Mutations in an antibody Fv modelled against a Lactobacillus LanC family protein

Target, a lanthionine synthetase LanC family protein (possibly a single domain of it): MFALLLCSIIQAKPQHKEDIKALIHAVNISYQYSSPTEGIFYKTTLLSNRLSPYLSDGTAGMLMILLKFKKKFQDSTYDNEIYKLSDTLGKHYMPQNASLMHGLSGILLGLMNYTKVFHNNGFTDFIKENIQTLPYYAFHFNNQSIIVNPSFQTLDINFENGNKGIIYVIDLAKKMKIIS

Starting Fv: VH: QVQLVQSGAEVKKPGASVKVSCKASGYDFDDYAIHWVRQAPGQGLEWMGTIYPFRGDTNYAQKFQGRVSMTRDTSTSTVYMELSSLRYEDTAVYYCARDRDDDLFFYPFFPPTSIEYWGQGTLVTVSS VL: QSVLTQPASVSGSPGQSITISCTGTSSDVGDLYDVSWYQQHPGKAPKLMIYEVSRRPSGVSSRFSGSKSGNTASLTISGLQAEDEADYYCFSYLRNYVYVFGGGTKLTVL

The two are predicted to dock like this:
Amino acid sequence: MFALLLCSIIQAKPQHKEDIKALIHAVNISYQYSSPTEGIFYKTTLLSNRLSPYLSDGTAGMLMILLKFKKKFQDSTYDNEIYKLSDTLGKHYMPQNASLMHGLSGILLGLMNYTKVFHNNGFTDFIKENIQTLPYYAFHFNNQSIIVNPSFQTLDINFENGNKGIIYVIDLAKKMKIIS
Amino acid sequence: QVQLVQSGAEVKKPGASVKVSCKASGYDFDDYAIHWVRQAPGQGLEWMGTIYPFRGDTNYAQKFQGRVSMTRDTSTSTVYMELSSLRYEDTAVYYCARDRDDDLFFYPFFPPTSIEYWGQGTLVTVSS
Amino acid sequence: QSVLTQPASVSGSPGQSITISCTGTSSDVGDLYDVSWYQQHPGKAPKLMIYEVSRRPSGVSSRFSGSKSGNTASLTISGLQAEDEADYYCFSYLRNYVYVFGGGTKLTVL
């Protein structure tokens, strides 16, 4: 679901801005779970009670989509939603693995993008504390990860459920000078 | 001000290799991809490949796979393009060219799609 | 031959409008994504004229505009001037980090 929406935004044309807004709205109506105390999450399927914070199908994924929308169209429609998604991820949450698509790396990538786009250091300490744990979780990734597509693993470092996505996020944090 | 300054013209024999340099200045070298584009005399522009200096990742046009190598030196903000097994039809002007947008945090989900800054070009002549 | 097809040449008189097309030539191209256009005068490096289908960089005349319908992108130059005489190329991302230029169009101002 989010992988298809992400591809649509990659392929978006300037004249299709309102269609993309309608798609975002439809995803939110069908999949979003929101509460004042827990934050914003997304159902893993239409009938599921399981909620996702992850890049592939959850809060981090929608955050990345809305940040790209803001940059591509120079449009602030979703700024309040972007903050709420970031705030949800910035709570003390310990995901079960370190992967980019289904784990901590994707959550941290979303927060680093928020930090860069809004020039807001409110999540920097959270990012620093959690990114230092990524090497310890990398071994557990192999036991808990789902290989989405072998072609992605061989062709694109950011779509892999392996170490390449984790290392990419660590290197971005070094470039931002959040870690040394 | 962004500048891309390339090495000088070269004359090579068939079967040799050529290595063209492109020194970047005026921006954060790691943040932007660099394309290599060539133009044979009287012909159109031909995309050869792209290098992403941040991690040194490269993507090459199928036509050049096995003959082209793109590298970078972050300490000197310089990219290199090496073309081996030169043929007469490799005679061309070779350009380095930088992406318009800094998409480092969205790459690799949203690859860059346009070029803004071009080097001056390097004539490579292949003759016996 | 490029997977992006442009006419080899177009011509117009000063003050007229002209349009240069760029069409994907196979089903593998799909819809053209974020097409950009480049102007090249003889002996010079190309210059970006249009990016993201229809956006102009700072310093590019509003006489240049871009559009897209289906698998065809178009560059339109209104109020043609002698200095617009040049070669014009479209450029597109395809898939899997592969890019392509159109074959180029020579614009002659009569």

Binder residues are marked HC (heavy chain) or LC (light chain) and numbered sequentially along each chain. Residues without a prefix belong to the target. The site is mostly helical, with hydrophobic residues such as L6, I10, M64, Y168 and L172 alongside the lysines K68, K71, K72 and K175. CDR-H3 reaches it through HC L104, F105, F106, P108, F109 and F110, with further contacts from the other heavy-chain CDRs and the light chain.

All structures and changes in binding described here are predictions, and none comes from a measurement. Each design is compared with the baseline, the best design up to that point, which is initially the starting Fv.

HC F54I with LC Y97F is predicted to bind far more weakly. In the baseline, HC F54 in CDR-H2 lies against Y168, D171, L172 and K175, while LC Y97 in CDR-L3 hydrogen-bonds to D156. Isoleucine lacks the broad aromatic face and phenylalanine lacks the hydroxyl. Either loss could matter, and the mutant has no reliable pose to tell them apart.

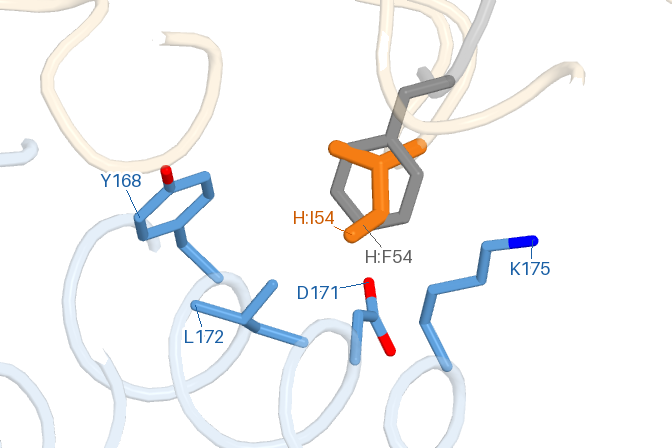
HC F54I beside Y168, D171, L172 and K175, with the old side chain in gray, the new one in orange and target residues in blue. Each close-up shows one of several predicted models, with close polar atoms joined by dashes; the text follows the consensus of the predictions, so the two can differ.

With HC D103G and HC Y107S, the modelled interaction gets weaker. Both CDR-H3 residues make only marginal contact beforehand, HC D103 with K71 and HC Y107 with Y168, and the mutant cannot be placed with confidence. Glycine removes a negative charge near a lysine and may loosen the loop, though the serine could also be responsible.

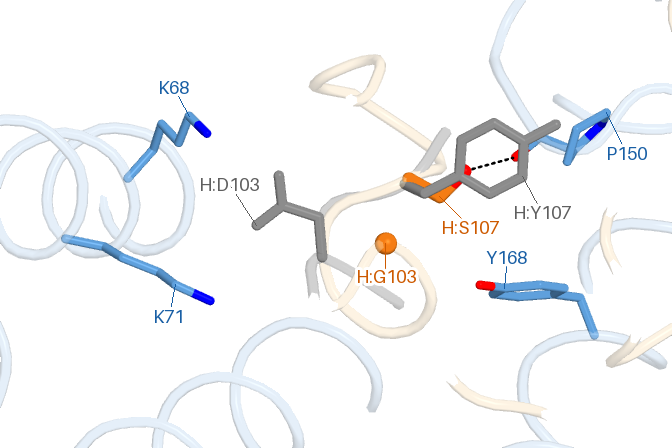
HC Y107S and HC D103G, shown with K68, K71, P150 and Y168.

Combining HC F105W and LC D34W makes the modelled interaction much weaker. HC F105 sits among N113, K116, L172 and M176, with a backbone hydrogen bond to N113, and LC D34 in CDR-L1 forms a salt bridge with K72. Tryptophan may be too bulky for the first position and cannot keep the charge pair at the second. No dependable pose emerges.

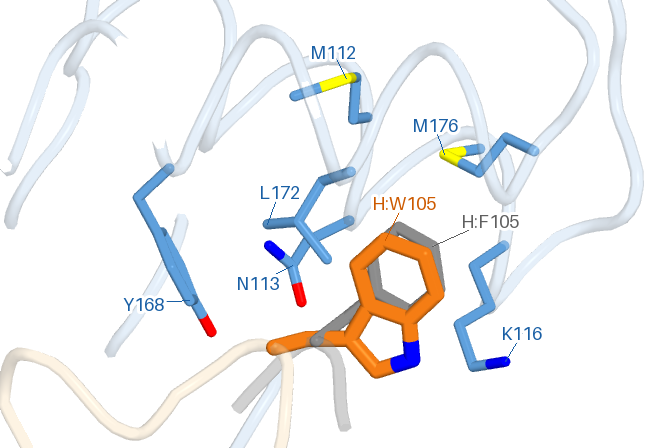
HC F105W among M112, N113, K116, Y168, L172 and M176.

LC Y33N with LC R55N leaves predicted binding about the same, and the baseline stays. LC Y33 rests against I10 and Q11, whereas the asparagine finds no lasting contact. In CDR-L2, LC R55 hydrogen-bonds to the K72 backbone, and its replacement only grazes P14. The pose shifts and the LC D34 salt bridge to K72 also goes, which suggests that these light-chain contacts are dispensable.

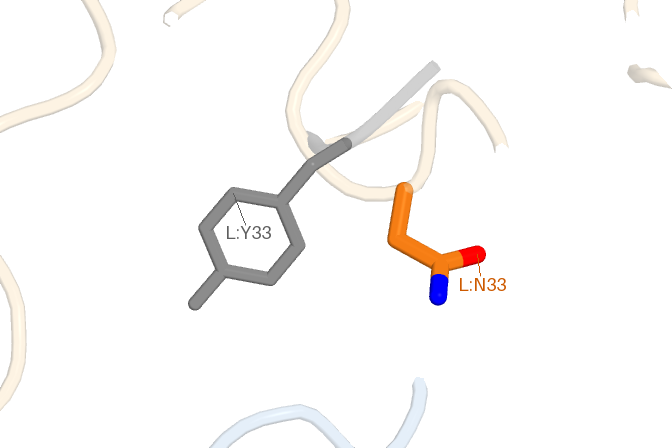
LC Y33N, with the old binder laid onto the new pose and no target residue near enough to draw.

A design carrying HC F106G, HC P108L and LC V53T is predicted to bind far more weakly. HC F106 contacts M64, L67, K68 and N113, HC P108 lies on Y168, and LC V53 has no consistent target contact. Glycine removes a whole ring from the interface, and leucine lifts proline's restraint on the backbone. Both are plausible causes, but the mutant's placement is uncertain.

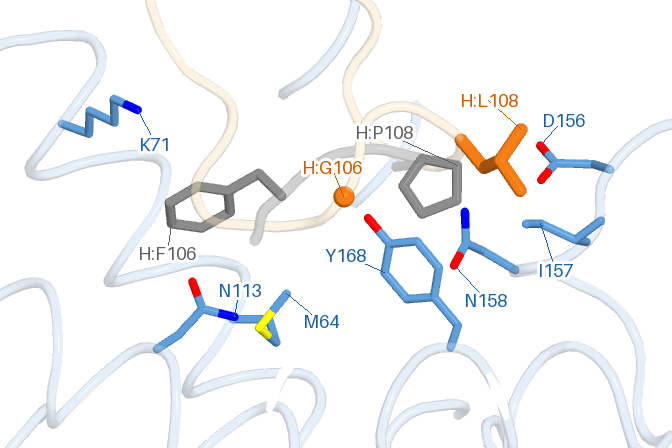
HC F106G and HC P108L laid onto the earlier pose, near M64, K71, N113 and Y168.

The modelled interaction is much weaker for HC F54R plus HC F110L. Arginine would bring a positive charge beside K175 where the ring of HC F54 lay, although D171 is also close. Leucine offers less surface than HC F110 to L6, I9, I10 and K68. These explanations are inferred from the baseline, since the mutant settles into no convincing pose.

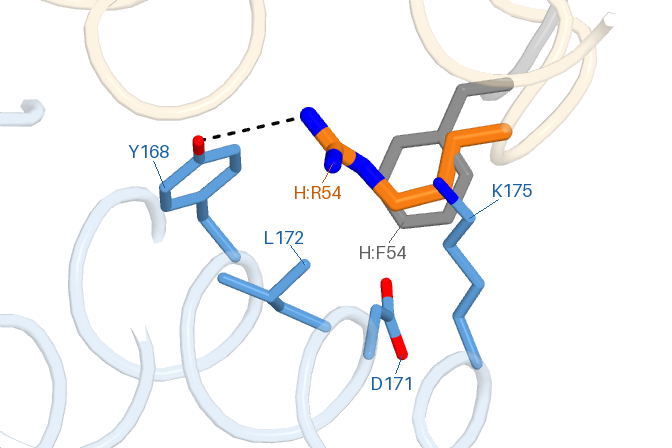
HC F54R next to Y168, D171, L172 and K175.

HC F54V, HC F105L and HC P108N together give far weaker predicted binding. The two phenylalanines that touch L172 become smaller aliphatic residues, and the proline against Y168 becomes polar and more flexible. Less hydrophobic cover over this helix would fit the result, but there is no trustworthy pose and no single mutation can be blamed.

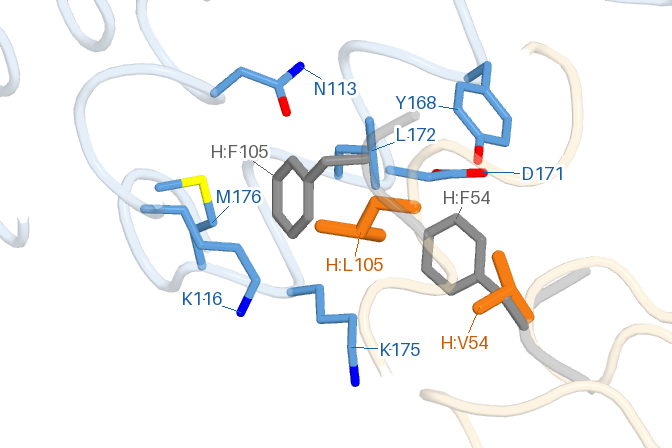
HC F105L and HC F54V laid onto the earlier pose, with N113, K116, Y168, D171, L172, K175 and M176.

LC L94I with LC R95G is predicted to bind more tightly and becomes the baseline. Neither CDR-L3 position holds a regular target contact before or after, and LC Y33 loses its contact with Q11, so the contacts do not explain the gain. A change in loop shape, or one less positive charge facing a lysine-rich site, may contribute.

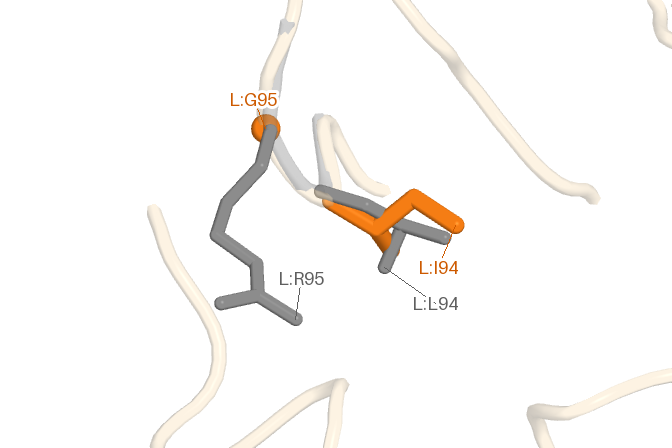
LC R95G and LC L94I, with the old binder laid onto the new pose and no target residue within drawing range.

On this baseline, HC D103E with HC F105Y makes the modelled interaction far weaker. HC D103 now forms salt bridges with K68 and K71, and the longer glutamate keeps only K68. HC F105 lies against M112, N113, K116, L172 and M176. Tyrosine makes a backbone hydrogen bond to N113 but loses M112, while the pose shifts and LC Y33 regains Q11. The added hydroxyl may fit poorly in this largely nonpolar spot, and the lost salt bridge may matter too.

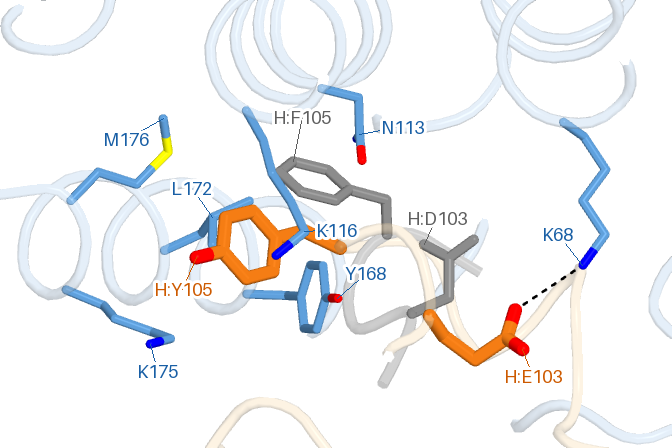
HC F105Y and HC D103E, with K68, N113, K116, Y168, L172, K175 and M176.

Predicted binding is much weaker with HC L104F, HC F105Y and HC P108Q. In the baseline, HC L104 touches L172 and K175 and makes a backbone hydrogen bond to Y168, HC F105 sits by M112 and L172, and HC P108 meets F159 and Y168. Enlarging two neighbours while removing the proline could distort CDR-H3, though the model offers no firm pose to confirm it.

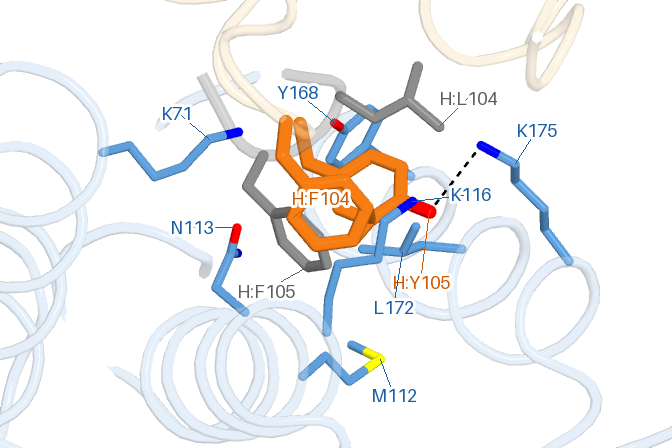
HC F105Y and HC L104F, with K71, M112, N113, K116, Y168, L172 and K175.

HC F110T paired with LC S54Q is predicted to bind more weakly. HC F110 covers L6 and I10, and the small, polar threonine reaches only I10. The LC position trades a glancing contact with K13 for one with P14, the pose moves, and LC Y33 again meets Q11. Reduced hydrophobic contact at L6 is the likelier cause, although it is not tested alone.

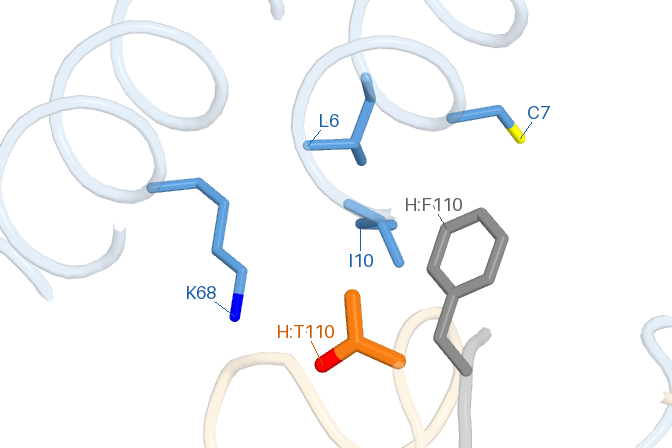
HC F110T beside L6, C7, I10 and K68.

For HC F105W and HC F106I, the modelled interaction gets far weaker. Tryptophan would need more room among M112, L172 and M176, and branched isoleucine replaces the flat ring lying against M64 and K68. The mutant's position is unresolved. Larger, smaller and more polar replacements of HC F105 have all accompanied large predicted losses, hinting at a close fit for phenylalanine.

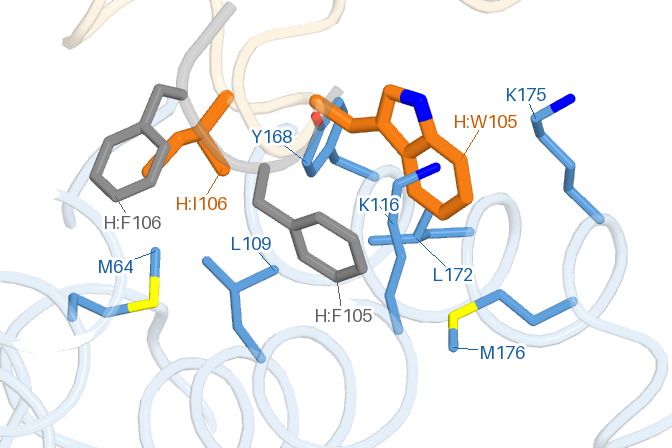
HC F105W and HC F106I, with M64, L109, K116, Y168, L172, K175 and M176.

The pair HC D30I and HC F54H is predicted to bind much more weakly. HC D30 in CDR-H1 only brushes K175, but isoleucine removes a negative charge near that lysine. Histidine keeps a ring at HC 54, though a smaller and more polar one, which may suit Y168 and L172 less well. No well-defined pose is available to check either idea.

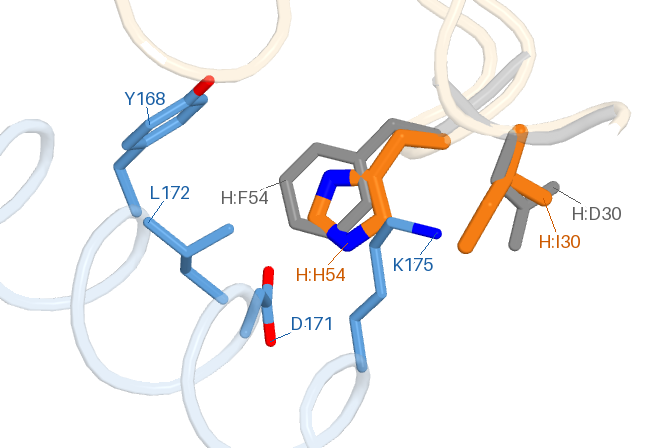
HC F54H and HC D30I laid onto the earlier pose, with Y168, D171, L172 and K175.

With HC Y107Q, LC D28E and LC Y99L, the modelled interaction gets stronger, and all three enter the baseline. Glutamine skims Y168 just as tyrosine does, and neither LC position engages the target consistently before or after. The contacts leave the gain unexplained, and an indirect effect on the loops is possible. The earlier design containing HC Y107S shows that replacing this tyrosine does not guarantee an improvement.

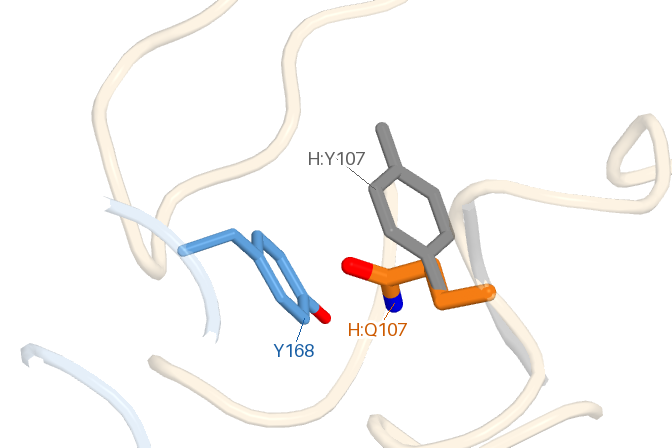
HC Y107Q next to Y168.

The best design carries HC Y107Q and LC D28E, L94I, R95G and Y99L. It is predicted to bind far more tightly than the starting Fv, with moderate confidence in the modelled interface.

Final Fv: VH: QVQLVQSGAEVKKPGASVKVSCKASGYDFDDYAIHWVRQAPGQGLEWMGTIYPFRGDTNYAQKFQGRVSMTRDTSTSTVYMELSSLRYEDTAVYYCARDRDDDLFFQPFFPPTSIEYWGQGTLVTVSS VL: QSVLTQPASVSGSPGQSITISCTGTSSEVGDLYDVSWYQQHPGKAPKLMIYEVSRRPSGVSSRFSGSKSGNTASLTISGLQAEDEADYYCFSYIGNYVLVFGGGTKLTVL

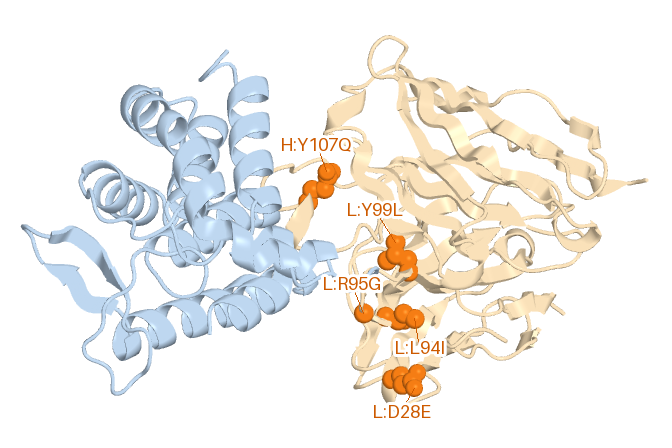
The final complex, with the target in pale blue, the binder in pale orange and side chains that differ from the start as orange spheres.

Against this target, the predictions favor a hydrophobic, phenylalanine-rich surface supplied by the heavy chain. HC F54 covers Y168 and L172, HC F105 fits among L109, M112, L172 and M176, and HC F106 and HC F110 cover M64, L6 and I10. HC L104 and HC P108 add compact nonpolar contacts near Y168. HC F109 reaches L55, L100, L109 and F159, although it is never varied.

Around this core, the models favor acidic side chains facing the lysines. In the final design HC D28, D30 and D31 pair with K175, HC D102 and D103 with K71, and LC E52 with K72. HC R55 supplies the opposite charge for D171, while LC R55 sits close to the like charge of K72.

The predictions argue against shrinking, enlarging or adding polarity to the core phenylalanines, replacing HC P108, or altering HC D103. Mutations always come in groups here, so the case against any one is indirect. The predicted gains come from positions with little or no target contact, mostly in the light-chain loops, with the heavy-chain core left intact.